Mutations in a minibinder against the JmjC domain of rbr-2

A phenylalanine on a β-strand of the target lay against a tyrosine, a leucine and an isoleucine of the starting design, an 85-residue minibinder. The target was the JmjC domain of lysine-specific demethylase rbr-2 from Caenorhabditis briggsae. All structures and effects on binding described here were computed, not measured in a laboratory.

Target sequence: QYANHAWNLNNMPVLSESVLSYFNTGISGMMVPWVYVGMCFSTFCWHTEDHWTYSVNYNHFGERKIWYGVGGDDAEKFEEALKRLAPGLTGRQRDLFHHMTTAANPSLLRSLGVPIYSVHQNAGEFVITFPRAYHAGYNEGLNFAEAVNFAPIDWLAKGRECVQSYS

Starting binder: RRRRRRRRLRRYALQIEVVKNDDGEFVLRFRVKDEDGRPERARARVIKDDDDDIEIEDDDDDGFADLTDDNLPNGVFLLIRAEDD

Predicted complex (target, then binder):
């Protein structure tokens, strides 16, 4: 089974042509954008973003990208469900790689009590994923997407601390 | 109508800002712009909320939608699209 292919452009593209180059954050920390070429029924396995950042994905053209996701507040519930589904993998393969390569069925995860949501991304639409939100999905056919992580990690951590300390 | 049926490459940009409002809350603000940098009408929805879509106007004064602390930790996806006329 082919996974969704990501084109690593380290000297990227950052491109004057990137629709995601218009980020204006109050915190520096934008990541380098990636270009994804989707193929019919290519999939991306369940994962969170490195450092639990937000991500933004823009489907430039082509067929739909189907997303499944779990909110960040339910990340542990998702991880516990995975352990129940793959008991032979506990103890040796608990790292992020294991979670990224597992393609657990959304209906099965829901039956184990995991709140899973879906969104259907058409061409011309942006999908933003939230911090520590596990997500997976597949492409219904050929498409071209652009994605970047953006990381107000310090802001979000500090913002939560600040709000909690003042309230 | 031909433009919509052709599935041509659309070059929208998404502007995202993180600011602190007058009440001291952090706010993630966003709006859609067209290729010329002009605000574009858009529609957004925060998944998992069952709330109505967020409509984003295309004027220069108020083209942003805001997500506050109440929404940020609970969101799964934010879906945004430009509106066709």

That phenylalanine was target F126. Binder strand 6 paired with its strand through backbone hydrogen bonds, from binder L78 to target I128 and from binder I80 to target F126. Each trial mutated the template, meaning the best binder so far, and was compared with it.

1. F26Y left predicted affinity about unchanged. In strand 2, the phenylalanine had made no stable contact, whereas the tyrosine lay against target helix residues I153 and D154. The added contact brought no evident benefit, and the template was kept.

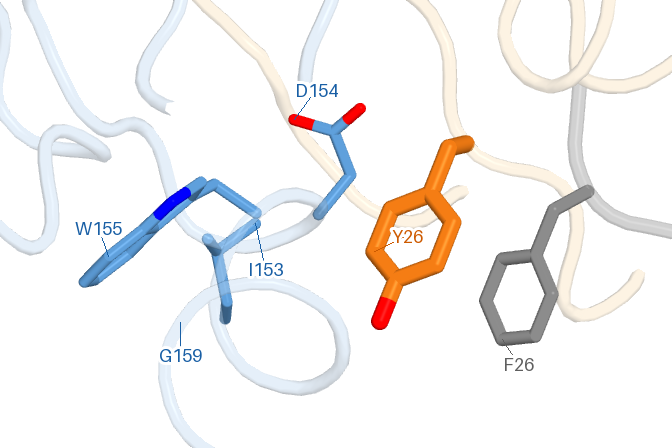
F26Y near target I153 and D154, with the old side chain gray, the new one orange and target residues blue. Dashes in these pictures mark polar contacts in a single prediction; the text counts only contacts that most of the models share.

2. D49A+V76I was predicted to bind more tightly and became the template. In strand 6, I76 kept the valine's contacts with target G69, V70, G71 and Y117 and added a backbone hydrogen bond to target F130. Loop residue 49, previously without a stable contact, now grazed target D74 and Y117. A fuller hydrophobic fit or the removal of an acid near target D74 could each have helped.

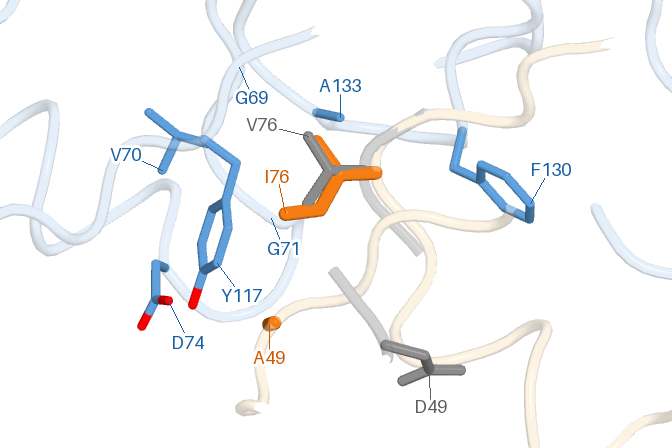
D49A+V76I with target G69, V70, G71, D74, Y117 and F130.

3. L28A weakened the modelled interaction and was discarded. The strand 2 leucine had rested on target Y54, while alanine made no lasting contact. A methyl group was probably too short to reach this aromatic surface.

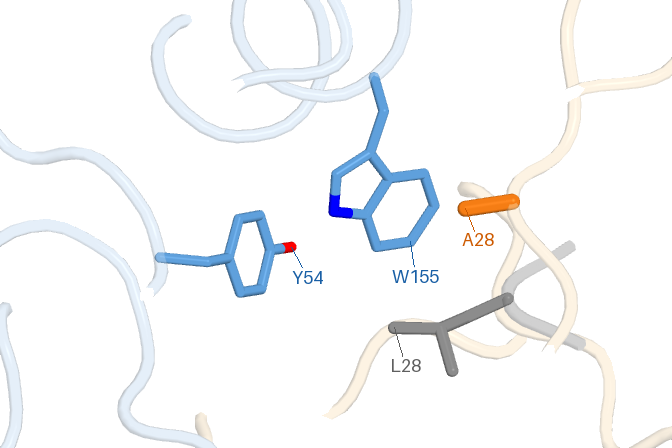
L28A beside target Y54 and W155.

4. F26H+L79V was predicted to be tolerated, without displacing the template. H26 gave up the contacts with target I153 and D154 that F26 made in this template. In strand 6, V79 still met target V119 but no longer E125, which formed a salt bridge with binder R81. Valine apparently preserved enough hydrophobic contact.

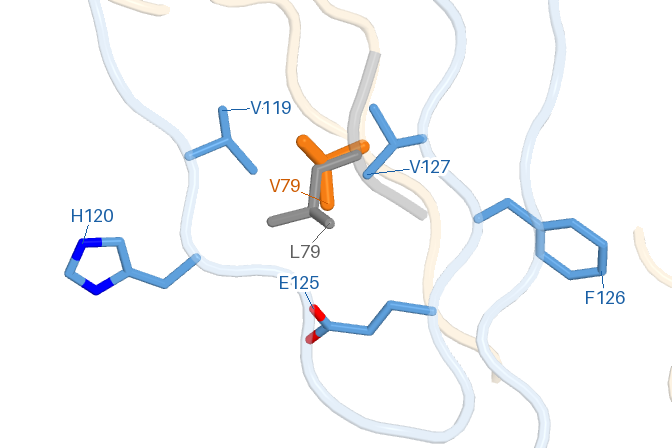
L79V near target V119, E125 and V127.

5. V18D raised predicted affinity and was carried forward. The strand 1 valine had lain against target P152 and D154. Aspartate hydrogen-bonded to target Y22, N24 and the backbone of I153, while its own backbone paired with target F23. These polar partners seemingly outweighed the like charge of nearby target D154.

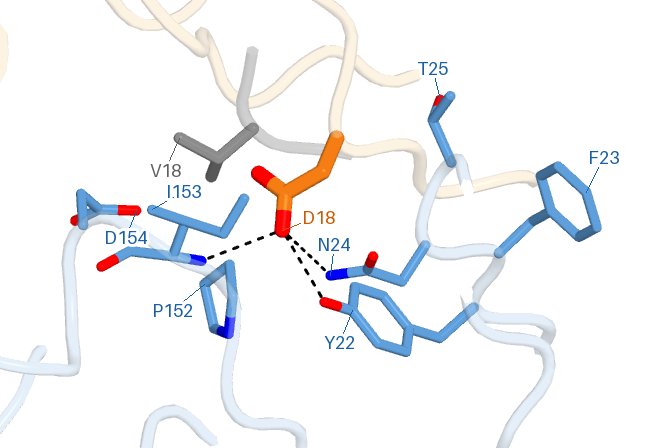
V18D among target Y22, F23, N24, P152, I153 and D154.

6. L9R made little difference to predicted binding and was not kept. Neither side chain at this loop position held a stable contact. Hydrogen bonds from binder D18 to target Y22 and from the binder D50 side chain to target Y117 disappeared, suggesting that neither was essential.

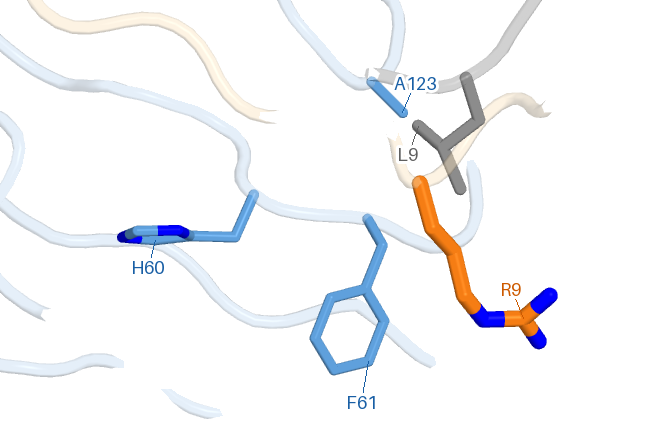
L9R near target H60 and F61.

7. Y12F+D50L was predicted to be severely damaging and was dropped. Loop residue F12 kept the backbone hydrogen bond to target Y58 and the contact with F126, but stopped resting against Y58. In another loop, D50 had hydrogen-bonded to target Y117, whereas leucine made no stable contact. Binder D18 also lost its backbone pairing with target F23. Both mutations removed polar groups, and either could have been responsible.

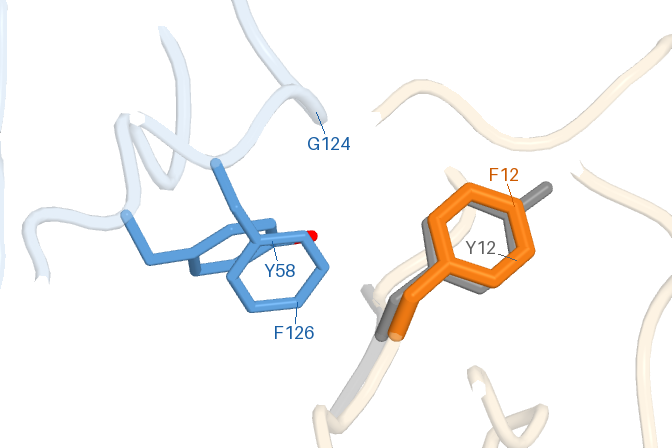
Y12F with target Y58, G124 and F126.

8. A13V+E17D lowered predicted affinity, so the template stood. Both lay in strand 1. V13 touched target V19 as alanine had, while D17 only brushed target F23, against which the longer glutamate had rested. Lost reach at 17 or added bulk at 13 may have been the cause.

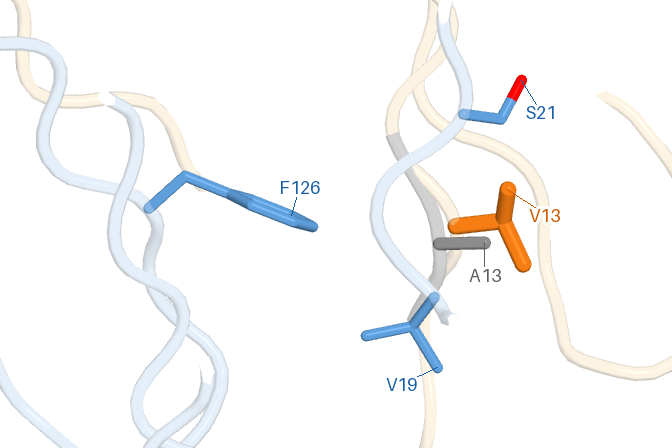
A13V beside target V19, S21 and F126.

9. L14F+L78Q was predicted to bind far more weakly, yielded no reliable model of the complex and was rejected. In the template, strand 1 residue L14 had touched target F126 and made backbone hydrogen bonds to V19 and S21, while L78 lay against target I128. A bulky ring or a polar amide could plausibly have disrupted these hydrophobic contacts.

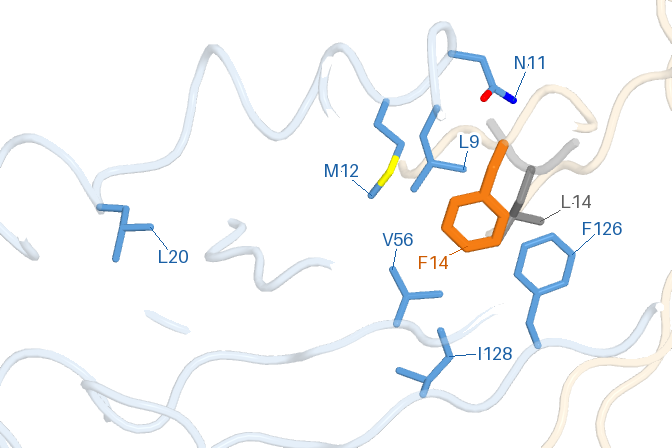
L14F near target L20, V56, F126 and I128.

10. A49F was predicted to diminish binding and was set aside. Alanine had lightly touched target G71, D74 and Y117, but the ring found no stable partner, and binder I47 lost contact with target V119. The loop probably accommodated a small residue more easily.

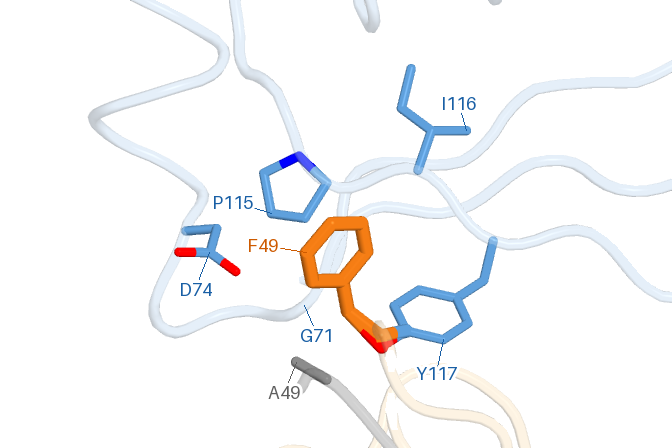
A49F near target G71, D74 and Y117.

11. I16L was predicted to be neutral, leaving the template in place. The strand 1 isoleucine had contacted target Y22, V56 and F150, with backbone hydrogen bonds to S21 and F23. Leucine lay against target I128 and F150 without those bonds, and binder L14 also lost its backbone pairing. The contacts did not explain why this cost so little.

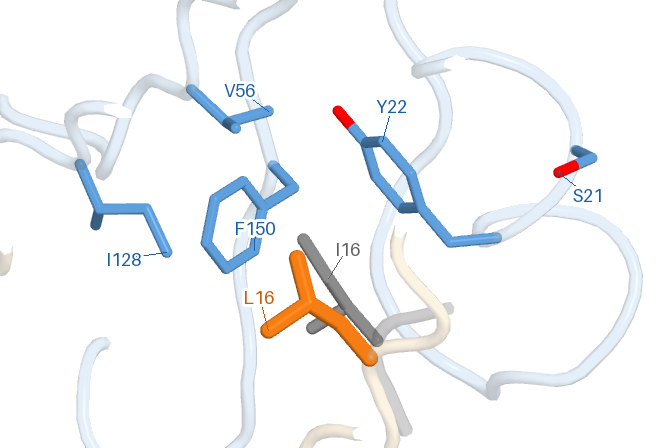
I16L among target S21, Y22, V56, I128 and F150.

12. Q15E+L78M held predicted affinity roughly level and was not adopted. In strand 1, E15 lost the glutamine's marginal contact with target S21. M78 preserved the packing and backbone bond with target I128 and also reached F130. Methionine thus seemed an adequate hydrophobic substitute.

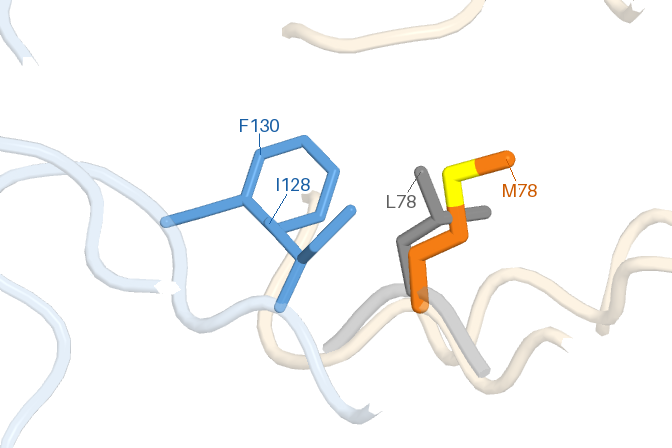
L78M beside target I128 and F130.

13. With L72F+L79A, the modelled interaction became much weaker, and the pair was discarded. Loop residue F72 met target F130 as leucine had. A79 only skimmed target V119 and F126, where leucine had rested on V119 and E125, and binder D18 lost its pairing with target F23. Since valine had been tolerated at 79, alanine may have been too small, although F72 could also have contributed.

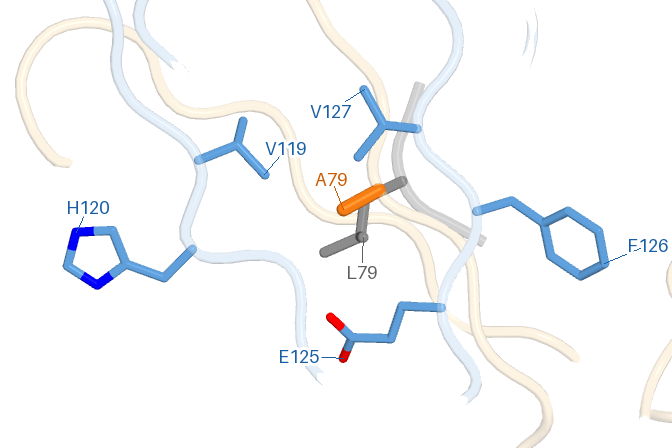
L79A near target V119, E125 and F126.

14. L28F was predicted to bind more weakly and was not retained. Leucine had by now contacted target Y54, F150 and P152, but the ring met I128 instead. Binder D18 lost its contacts with target Y22, F23 and P152. The rigid ring probably fitted poorly and shifted the neighbouring strand.

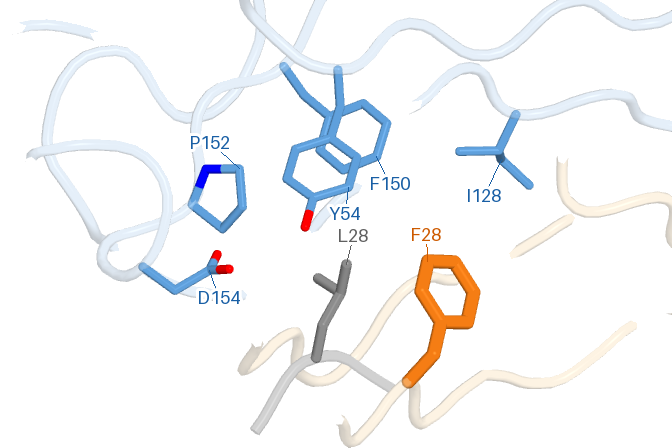
L28F among target Y54, I128, F150 and P152.

15. A13S+A49L sharply reduced predicted affinity and was rejected. S13 still touched target V19, whereas L49 lost alanine's light contacts. Binder D50 lost its side-chain bond to target Y117, and binder D18 its pairing with target F23. The result was consistent with bulk being unwelcome at 49, though the serine may have shared the blame.

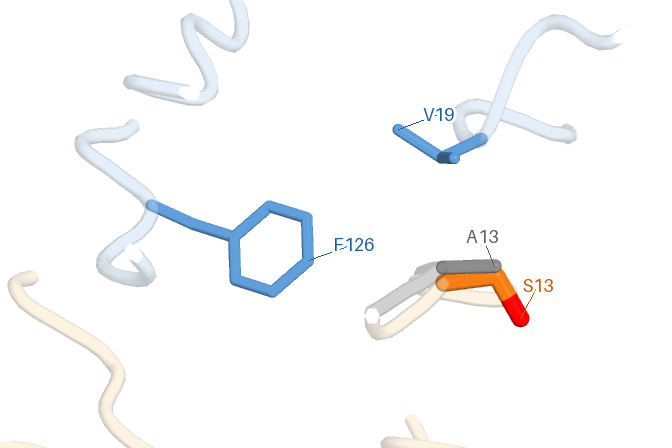
A13S beside target V19 and F126.

16. L28M+L72R was predicted to boost binding and became the template. M28 kept contact with target F150 but left Y54 and P152, while binder L67 moved against target Y54 and F130. R72 preserved the leucine's contact with target F130 and added a salt bridge to D154. Charge complementarity was a plausible cause, but the flexible methionine may also have helped.

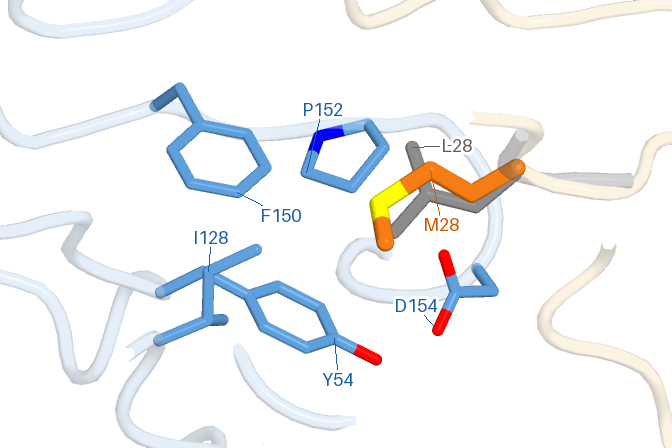
L28M with target Y54, F150, P152 and D154.

The best design combined V18D+L28M+D49A+L72R+V76I. It was predicted to bind far more tightly than the starting binder, and its interface was modelled with confidence.

Final binder: RRRRRRRRLRRYALQIEDVKNDDGEFVMRFRVKDEDGRPERARARVIKADDDDIEIEDDDDDGFADLTDDNRPNGIFLLIRAEDD

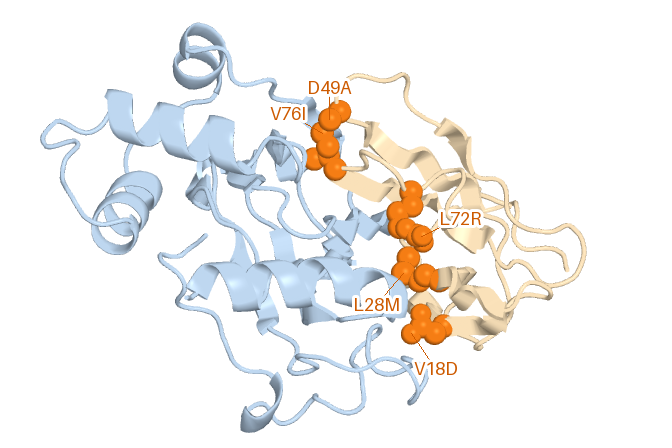
The final complex, with the target pale blue, the binder pale orange and side chains differing from the start as orange spheres.

The predictions favored a binder whose strand 6 paired with target F126, I128 and F130 and carried hydrophobic side chains: isoleucine at 76 against target G69–G71 and Y117, leucine or methionine at 78, and leucine or valine at 79 against target V119. Binder F77, against target W67 and H135, and I80 were never varied. Binder Y12 and L14 covered target F126, while isoleucine or leucine at 16 and a long, non-aromatic hydrophobe at 28 met target F150.

Around this core, the models favored aspartate at binder 18 by the target I153 backbone and a small residue at 49. Arginine at 72, facing target D154, was favored in combination with M28, and binder D50 remained hydrogen-bonded to target Y117. Positions 9 and 26 accepted the substitutions tried.

The clearest mutations to avoid were alanine or phenylalanine at binder 28 and phenylalanine at 49. The predictions also disfavored Y12F+D50L, A13V+E17D, L14F+L78Q, L72F+L79A and A13S+A49L, although those costs were established only for the pairs.